# Reading a Nanobody Interface, One Variant at a Time

The target is a transcriptional regulator of the HxlR family from Thermoactinomycetaceae, and the binder is a nanobody.

Target sequence: MNRCICPKFEAAIEVLAKKWTGLIIRVLMEKTCRFRDIREQIPQMSERMLAERLKELESNGILVRNVYPETPVRVEYELTDKGRSIEPILDEIQHWAERHL

Starting binder sequence: QVQLQESGGGLVQPGGSLRLSCAASGDNFSRYIMGWYRQAPGHQRELVAVKIGPDDTYYTESVKGRFTISRDNARKMVYLQMNSLKPEDTAVYYCNAVDEFRDSYDDDDYNYWGQGTQVTVSS

Structure prediction before any mutation:
Amino acid sequence: MNRCICPKFEAAIEVLAKKWTGLIIRVLMEKTCRFRDIREQIPQMSERMLAERLKELESNGILVRNVYPETPVRVEYELTDKGRSIEPILDEIQHWAERHL
Amino acid sequence: QVQLQESGGGLVQPGGSLRLSCAASGDNFSRYIMGWYRQAPGHQRELVAVKIGPDDTYYTESVKGRFTISRDNARKMVYLQMNSLKPEDTAVYYCNAVDEFRDSYDDDDYNYWGQGTQVTVSS
């Protein structure tokens, strides 16, 4: 059976089109954040959902979880270069939304 | 939230060994980042070891190769095996748990400390 859609495009949509993902990336484009900082910017998102999305984004190389050896240890989330490269895509989504919604 | 209780401290000769234990009570133990810290008189509390994940640990340079942190989520326990002890290891050792879901730049960390256990390495 022939596929009409590129597997790489399908994989990108599976990651990028999940609920909350675009918003989480948007938040992290502004600054590196700790877990609660992200959730406070998106208060309708549950803690469980944020934890799942962060794990998925990390496994796809879109963000990293940095753990710094301070007292107590400090945990931060930061976009990778791959993750920051999504910005033009989100900007085009914003442009489309402004014209059509 | 979690309560932490350390045990296993004591007096030991240089070159000796001790095993510290930290018993945790409360829910969601597996999500906390667990670590050991120490404070000698007149010094700031410093990180000794932290268990970030199954294969991901941090040790301060002065204890690498001598100390081993381990964690048992089923029993809600964290351990610090201390070998080849030196007088400069003398300190109060504290167990710490960081609740990652509550961690924020804008507010006090949701982290928890035990009462501490004294380790004394006699010269």
């Amino acid at each position: 059976m022939n596929r009409c859609i590129c597997p790489k495009f399908e994989a990108a949509i599976e990651v990028l089109a999940k609920k909350w993902t675009g918003l989480i990336i948007r938040v992290l484009m502004e600054k590196t954040c700790r877990f609660r900082d992200i959730r406070e910017q998106i208060p309708q998102m549950s803690e469980r959902m944020l934890a799942e999305r962060l794990k998925e984004l990390e496994s796809n190389g879109i963000l990293v979880r940095n753990v710094y050896p301070e007292t107590p240890v400090r945990v931060e989330y930061e976009l990778t270069d791959k993750g920051r490269s999504i910005e033009p895509i989100l900007d085009e989504i914003q442009h489309w939304a402004e014209r059509h919604l | 939230q979690v309560q932490l209780q350390e045990s296993g401290g004591g007096l030991v000769q240089p070159g000796g060994s001790l095993r510290l234990s930290c018993a945790a009570s409360g829910d969601n133990f597996s999500r906390y980042i667990m670590g050991w810290y120490r404070q000698a008189p007149g010094h700031q509390r410093e990180l000794v070891a932290v268990k970030i994940g199954p294969d991901d640990t941090y040790y301060t340079e002065s204890v690498k190769g001598r100390f081993t942190i381990s964690r048992d989520n089923a029993r809600k326990m964290v351990y610090l095996q201390m070998n080849s002890l030196k007088p400069e290891d003398t300190a109060v050792y504290y167990c710490n748990a960081v609740d990652e879901f509550r961690d924020s730049y804008d507010d006090d960390d949701y982290n928890y400390w035990g009462q501490g256990t004294q380790v004394t390495v006699s010269s």

Every structure and every effect on binding described here is computed, taken from how a structure prediction model judges the interface; nothing is measured. Residues are numbered sequentially along each chain, not by an antibody scheme.

## Two aromatics, F101 and Y58

The first variant carries two mutations in the binder's CDR3, F101R and N111E. In the starting design, F101 lies against the target's F35, E47 and A51, a largely nonpolar surface on its helices, while N111 rests on the loop residue P72. Computed binding goes down, and the starting design remains the running best. The model no longer settles on a trustworthy arrangement of the two chains, so there are no new contacts to read. A likely factor is that arginine brings a charge to a place where an aromatic ring was packed, but N111E changes too, and the two effects can't be separated.

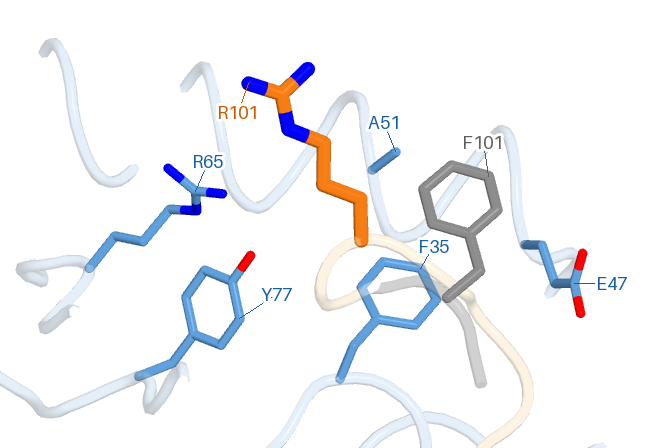
F101R, in orange, laid onto the earlier design's pose with the old side chain in gray and target residues F35, E47, A51, R65 and Y77 in blue. Dashes in these pictures mark polar contacts in a single prediction; only those that persist from model to model count as bonds in the text.

The next variant combines Y58F in CDR2 with D106L in CDR3. Binder Y58 packs against P69 in a target loop. D106 sits near the target's E40, where two negative charges face each other. On paper, both mutations look mild or even helpful: one removes only a hydroxyl, the other a repulsion. The calculation strongly disfavors the pair, and neither is kept. Again the predicted complex loses its definition, and the contacts can't say which mutation is responsible. Exposing a greasy leucine in place of an acid is one possible cost.

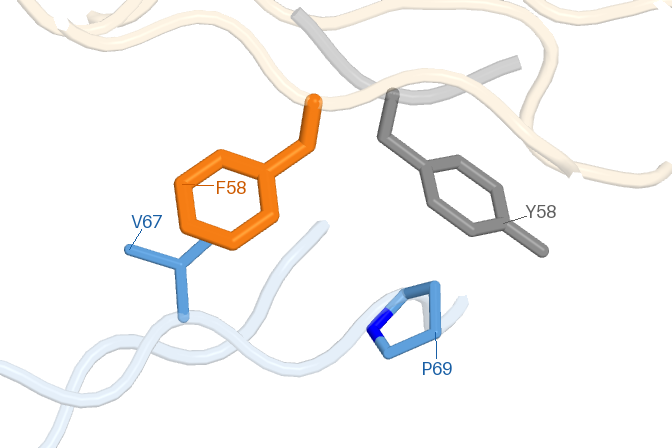
Close-up of Y58F with target residues V67 and P69.

## From the loop at V73 to the helix at R36

V50I, in CDR2, now comes together with R102K, in CDR3. V50 packs on the target's V73; R102 only grazes R36. Both mutations preserve the character of the side chain, nonpolar for nonpolar and positive for positive. Even so, the pair is computed to be unfavorable, and the running best is unchanged. I50 still packs on V73, and K102 finds no lasting partner. Nearby, D103 loses a backbone hydrogen bond with R36, and S104 loses its packing on the same residue. Those losses may account for the drop better than anything at position 50 itself.

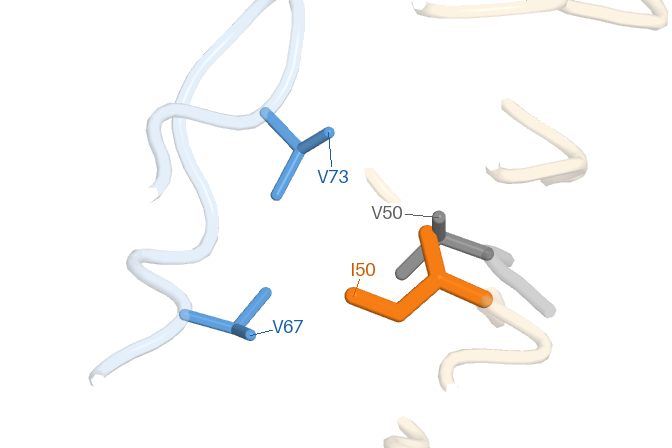
Close-up of V50I with target residues V67 and V73.

Three mutations arrive at once in the following variant: T57S in CDR2, and Y105K and D107E in CDR3. T57 has no steady contact with the target. Y105 packs on C33, R34 and E76, with hydrogen bonds to D37 and E76, and D107 forms a salt bridge with R36. Much seems to be at stake, yet computed binding goes up, and all three mutations are carried forward.

The binder shifts its position. K105 now lies along R36, E107 leans on P72, and V98 gains a contact with V73. The contacts listed don't explain the gain, since several good ones disappear, and no single mutation can claim it.

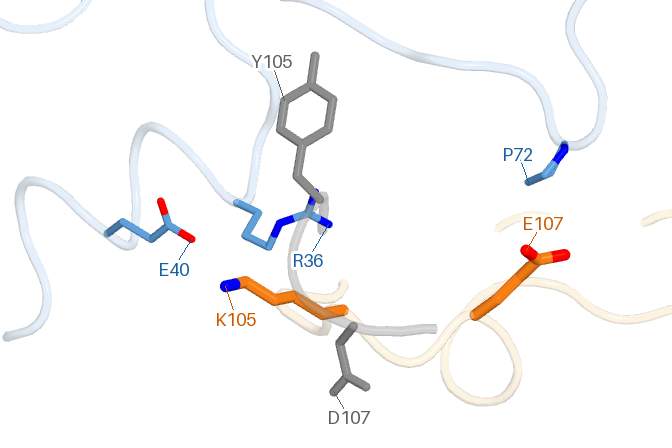
Close-up of Y105K and D107E, with the old binder laid onto the new pose, and target residues R36, E40 and P72.

## The strand residues R65, V75 and Y77

The next variant changes two CDR3 residues, V98N and E100G. V98 packs on V73. E100 is busier: it forms a salt bridge with R65, packs on R65 and V75, and hydrogen-bonds to Y77, all on the target's strands. Computed binding falls sharply, and both mutations are dropped. N98 makes only glancing contact with P72 and V73, and G100 keeps just a hydrogen bond from its backbone to Y77. Glycine has no side chain with which to answer the charge on R65, which probably contributes, although the polar asparagine may cost something as well.

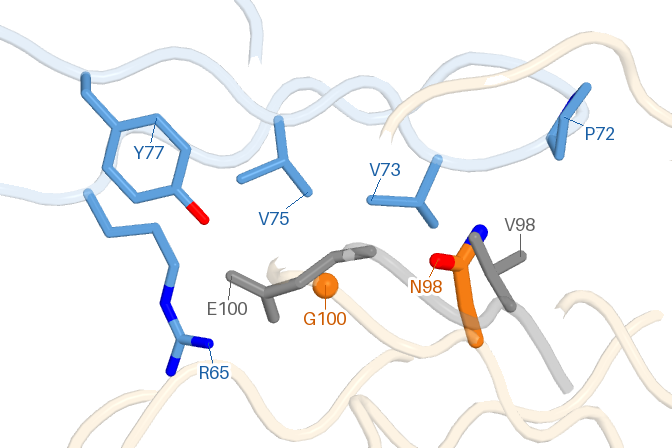
Close-up of E100G and V98N with target residues R65, P72, V73, V75 and Y77.

I33V, in CDR1, is paired with Y110I, in CDR3. I33 packs on V73, and Y110 scarcely meets P72. Valine is only slightly smaller than isoleucine, so this looks like a gentle test. The pair is nonetheless predicted to be strongly deleterious, and the running best stands. V33 still packs on V73, I110 has no steady contact, and Y37 even gains a hydrogen bond to the backbone of V73. Nothing in these contacts explains so large a loss.

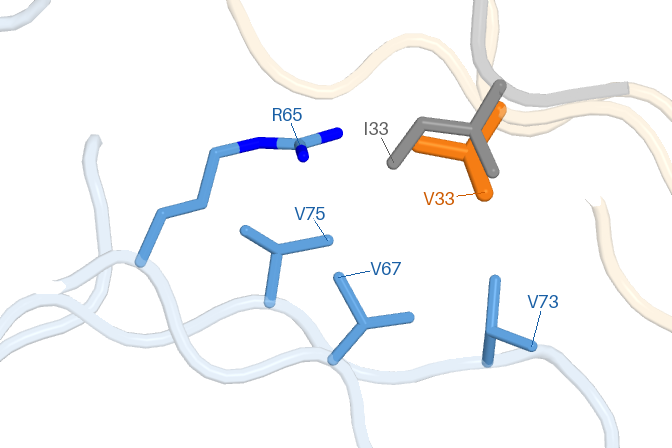
Close-up of I33V with target residues R65, V67, V73 and V75.

## Position 103, between helix and loop

Two neighbors in CDR3 change next, R102E and D103Q. R102 forms a salt bridge with the target's E47. D103 pairs with R39 but also sits close to E47, a like charge. The variant is predicted to be neutral, so the running best is kept. E102 trades partners, pairing with R36 while sitting near E47. Q103 uses its side chain to hydrogen-bond to the backbones of V73 and V75, and binder R31 picks up a salt bridge with E47. Gains and losses plausibly offset each other, with the acid at 102 now the one facing E47.

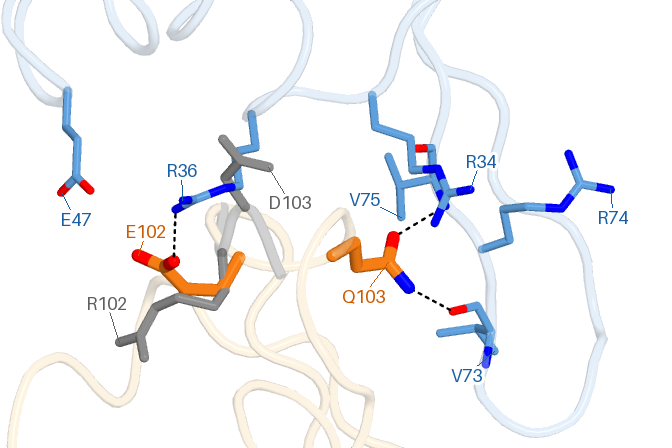
Close-up of D103Q and R102E, with the old binder laid onto the new pose, and target residues R34, R36, E47, V73, R74 and V75.

D103Q returns, this time with G53T in CDR2 and with R102 intact. G53 has no steady contact with the target, and D103 has the mixed surroundings just described. Computed binding goes up, and both mutations join the running best. The pose shifts: Q103 hydrogen-bonds through its backbone to R36 and through its side chain to the backbone of V73, while R31 pairs with E47. T53 merely brushes R65. A neutral, polar side chain avoids the repulsion from E47, a reasonable partial explanation, though G53T can't be ruled out as a contributor.

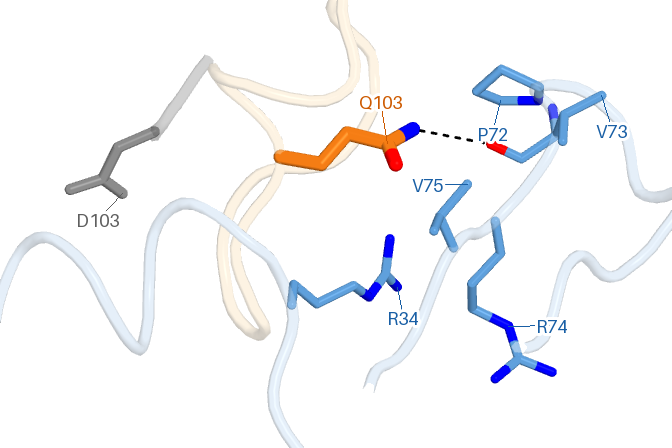
Close-up of D103Q, with the old binder laid onto the new pose, and target residues R34, P72, V73, R74 and V75.

## CDR3 around R34 and R36

D108S and N111A, both in CDR3, form the next variant. D108 holds a salt bridge with R34, and N111 packs on P72. Losing a salt bridge sounds expensive, but the pair is predicted to be neutral, and the running best doesn't change. S108 has no steady contact, whereas A111 still packs on P72. R102 gains a salt bridge with E47 and V98 a contact with V73, which may make up for what is lost around R34 and R36.

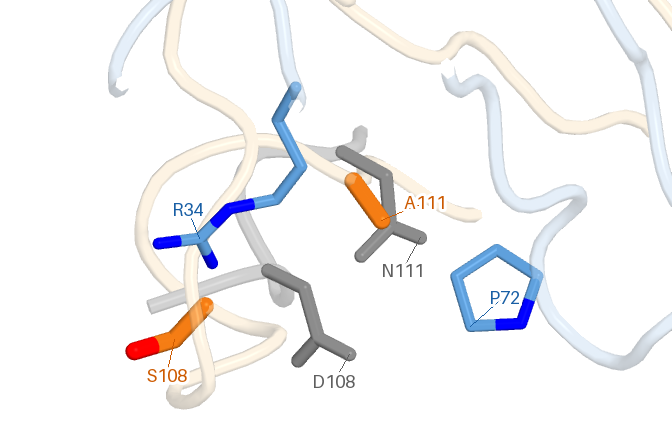
Close-up of N111A and D108S with target residues R34 and P72.

I33L in CDR1 now appears with S104G in CDR3. I33 makes light contact with R65 and V75, and S104 packs on R36. The combination is disfavored by the calculation and goes no further. L33 packs on V73, but G104 keeps only a backbone hydrogen bond, to R34. Around it, Q103 and E107 both lose their links to R36. Removing the serine side chain is a plausible source of trouble, with I33L still a possible contributor.

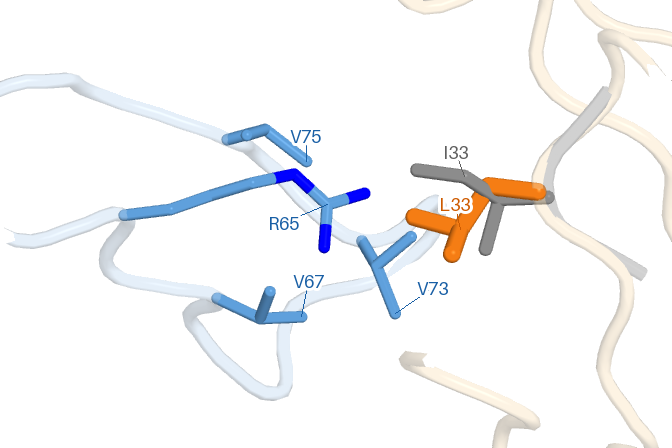
Close-up of I33L with target residues R65, V67, V73 and V75.

I33L is tried again, now with S104L. The old contacts are the same: light ones from I33, and packing on R36 from S104. This time computed binding drops steeply, and the running best holds. L33 again reaches V73, but L104 just skims R34 and D37, the binder moves, and the R31 salt bridge with E47 disappears. A bulky nonpolar side chain is a poor match for such charged surroundings, which probably matters here.

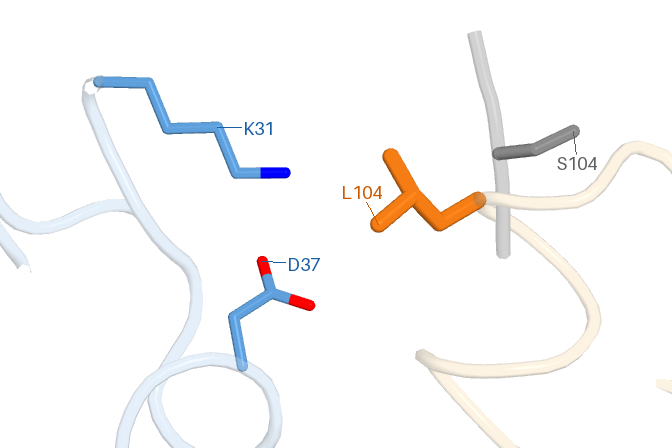
Close-up of S104L, with the old binder laid onto the new pose, and target residues K31 and D37.

## F101 and Y58 with their CDR3 neighbors

F101L and Q103D come next. F101 packs on F35, E47 and A51; Q103 hydrogen-bonds to R36 and to the backbone of V73. The variant is computed to be highly unfavorable, and neither mutation is kept. The model offers no dependable pose. Leucine is nonpolar but lacks the aromatic ring, and aspartate restores a negative charge near E47, so either mutation could be harmful.

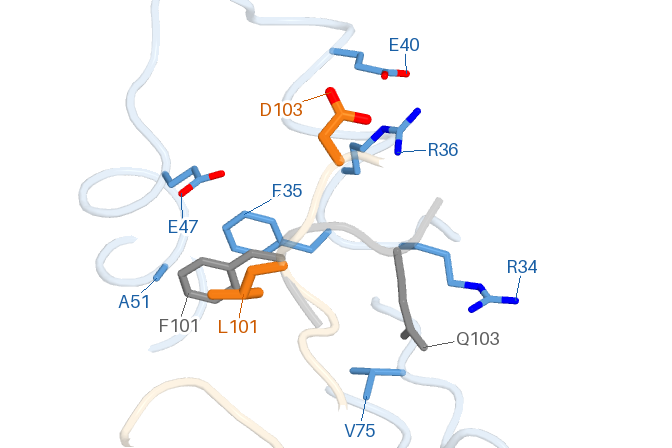
Close-up of Q103D and F101L, laid onto the earlier design's pose, with target residues R34, F35, R36, E40, E47, A51 and V75.

Another triple follows: Y58E in CDR2, with S104E and E107T in CDR3. Y58 packs on P69, S104 packs on R36, and E107 holds a salt bridge with R36. The mutations move one acid away from R36 and bring another in. Computed binding goes down by a wide margin, and the running best survives. E104 does form a salt bridge with R36, but T107 and E58 have no steady contact. The new charge pair evidently doesn't cover the total cost, part of which may be the lost packing on P69.

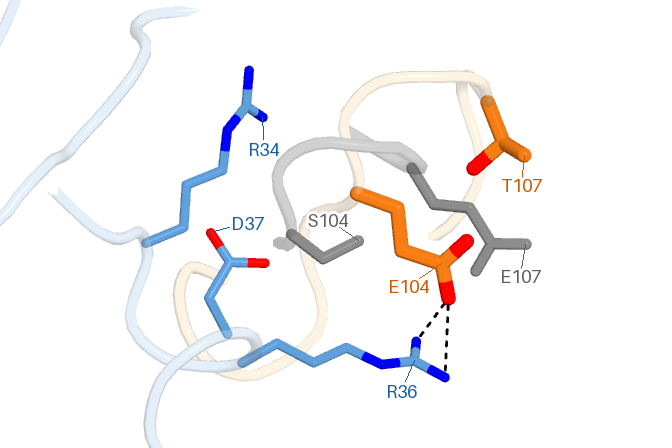
Close-up of S104E and E107T with target residues R34, R36 and D37.

A related pair, Y58N and S104D, leaves E107 in place. The old contacts are again P69 for Y58 and R36 for S104. The result is predicted to be deleterious, though less severely, and the pair is set aside. D104 gains a salt bridge with R36 while E107 loses its own, as if the two acids compete for one arginine. N58, small and polar, makes no steady contact where the tyrosine packed.

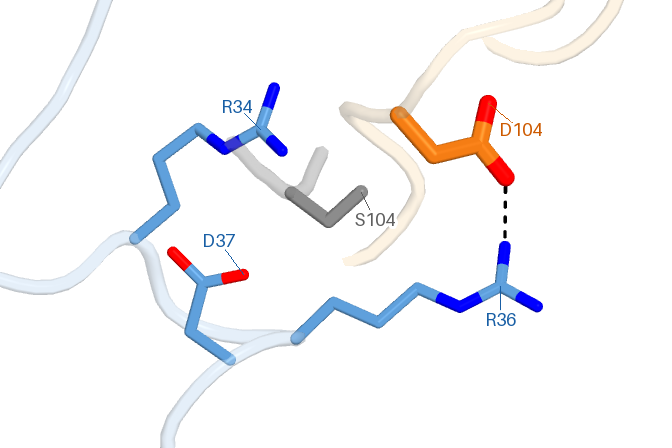
Close-up of S104D with target residues R34, R36 and D37.

F101L is then paired with Q103E. F101 has the same three helix neighbors, and Q103 the same hydrogen bonds to R36 and V73. The calculation disfavors this variant strongly, and the running best is retained. L101 hardly reaches E47, E103 hardly reaches R36, and the pose shifts, costing E100 its salt bridge with R65. Loss of the aromatic ring is a likely part of the cause, but the added acid is a suspect too.

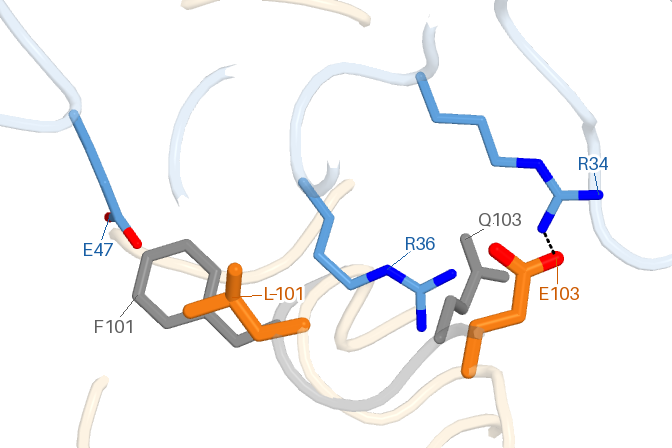
Close-up of Q103E and F101L, with the old binder laid onto the new pose, and target residues R34, R36 and E47.

## R36, and the patch from V73 to V75

R102E, S104G and N111A are all CDR3 mutations. R102 offers a backbone hydrogen bond to R36, S104 packs on R36, and N111 packs on P72. Computed binding goes down, and none of the three is adopted. E102 sits near E47 with its like charge, and G104 keeps only a backbone hydrogen bond to R34, while A111 still packs on P72. The repulsion at 102 and the missing side chain at 104 are both reasonable suspects.

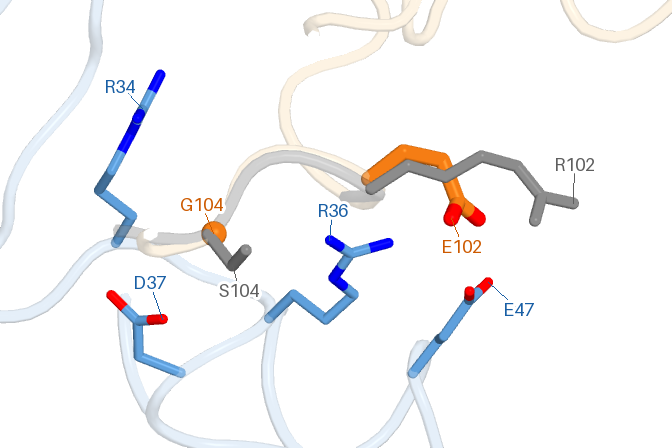
Close-up of S104G and R102E with target residues R34, R36, D37 and E47.

D56S in CDR2 comes with E107D in CDR3, which restores the starting residue at 107. D56 has no steady contact with the target, and E107 forms a salt bridge with R36. The pair is favored by the calculation, and both mutations are carried forward. D107 keeps the salt bridge and also packs on R36; S56 still touches nothing steadily. The shorter acid may suit this pose better, but D56S could also contribute in a way the contacts don't show.

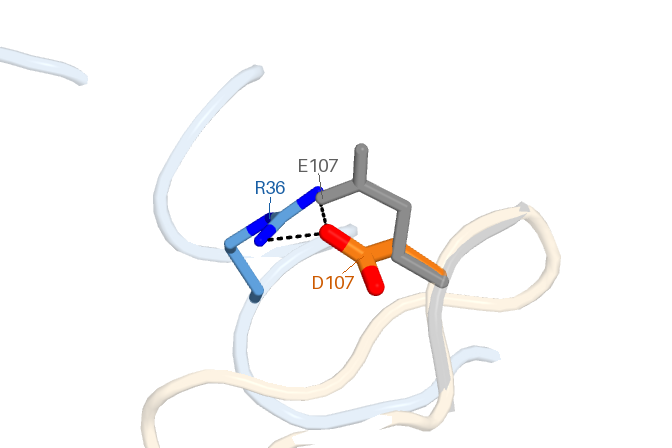
Close-up of E107D with target residue R36.

I33L returns with N111A. I33 packs on V75, and N111 on P72. The variant is predicted to be neutral, so the running best keeps its isoleucine and asparagine. L33 packs on V73 instead of V75, and A111 stays on P72. One nonpolar contact replaces another, which fits the flat result.

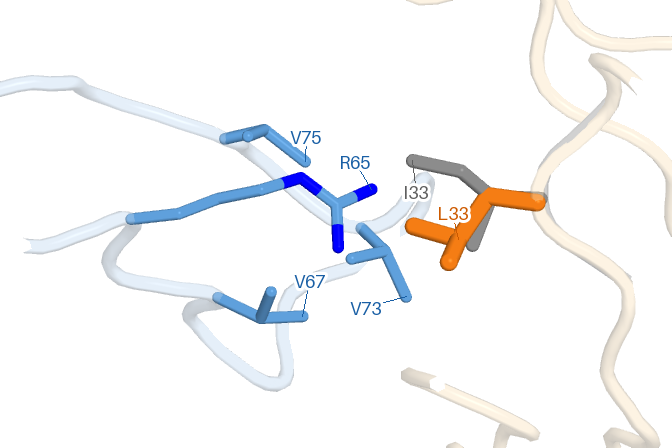
Close-up of I33L with target residues R65, V67, V73 and V75.

## The finished design

The overall best is the design that gained D56S and E107D. Relative to the start it carries G53T, D56S, T57S, D103Q and Y105K, and its computed binding is far better.

Final binder sequence: QVQLQESGGGLVQPGGSLRLSCAASGDNFSRYIMGWYRQAPGHQRELVAVKITPDSSYYTESVKGRFTISRDNARKMVYLQMNSLKPEDTAVYYCNAVDEFRQSKDDDDYNYWGQGTQVTVSS

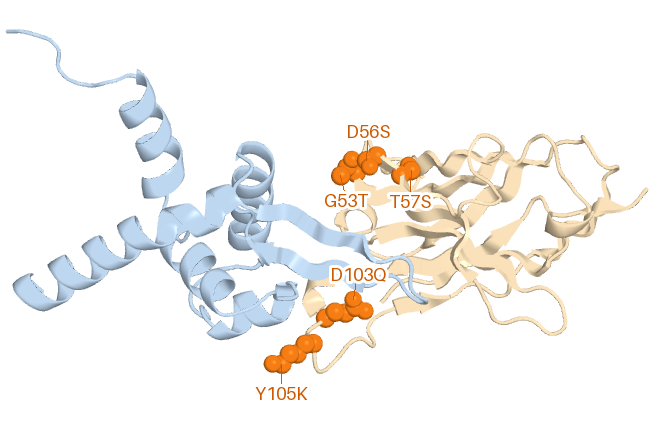
The whole final complex, with the target in pale blue, the binder in pale orange, and the side chains that differ from the start as orange spheres.

## What this target wants from a binder

The predictions favor an aromatic residue at 101, packed against F35, E47 and A51. Arginine and leucine there both accompany losses, always with a second mutation present. They also favor keeping tyrosine at 58 against P69: phenylalanine, glutamate and asparagine all appear in losing variants, though never alone.

Acids belong opposite the arginines. E100 faces R65 and Y77, and the one variant without its side chain does badly, with V98N alongside. At 107, both aspartate and glutamate can pair with R36, while threonine appears only in a losing variant. More acid isn't automatically better: adding one at 104 gives a salt bridge to R36 but no predicted gain.

Position 103 seems to suit neutral, polar glutamine, while a return to an acid is seen only beside F101L. Position 104 seems to suit a small polar serine; glycine, leucine, aspartate and glutamate all come with losses. At 102, arginine is the safer choice near E47, since glutamate is neutral in one variant and part of a loss in another.

Near V73 and V75, the binder needs nonpolar side chains, as at 33, 50 and 98. Leucine at 33 looks tolerable, given its neutral result with N111A, so the losses beside S104G and S104L point more toward position 104. Alanine at 111 also looks tolerable. Y37, L47, I52 and W113 contact the target too, but are never varied, so their importance is untested even in the model.

What to avoid, on these predictions, is charge in place of the aromatics, bulky nonpolar groups beside R34 and R36, and extra acids near E47. Some effects, including the gain with Y105K, remain unexplained by contacts, and only experiment can show whether any of these designs binds.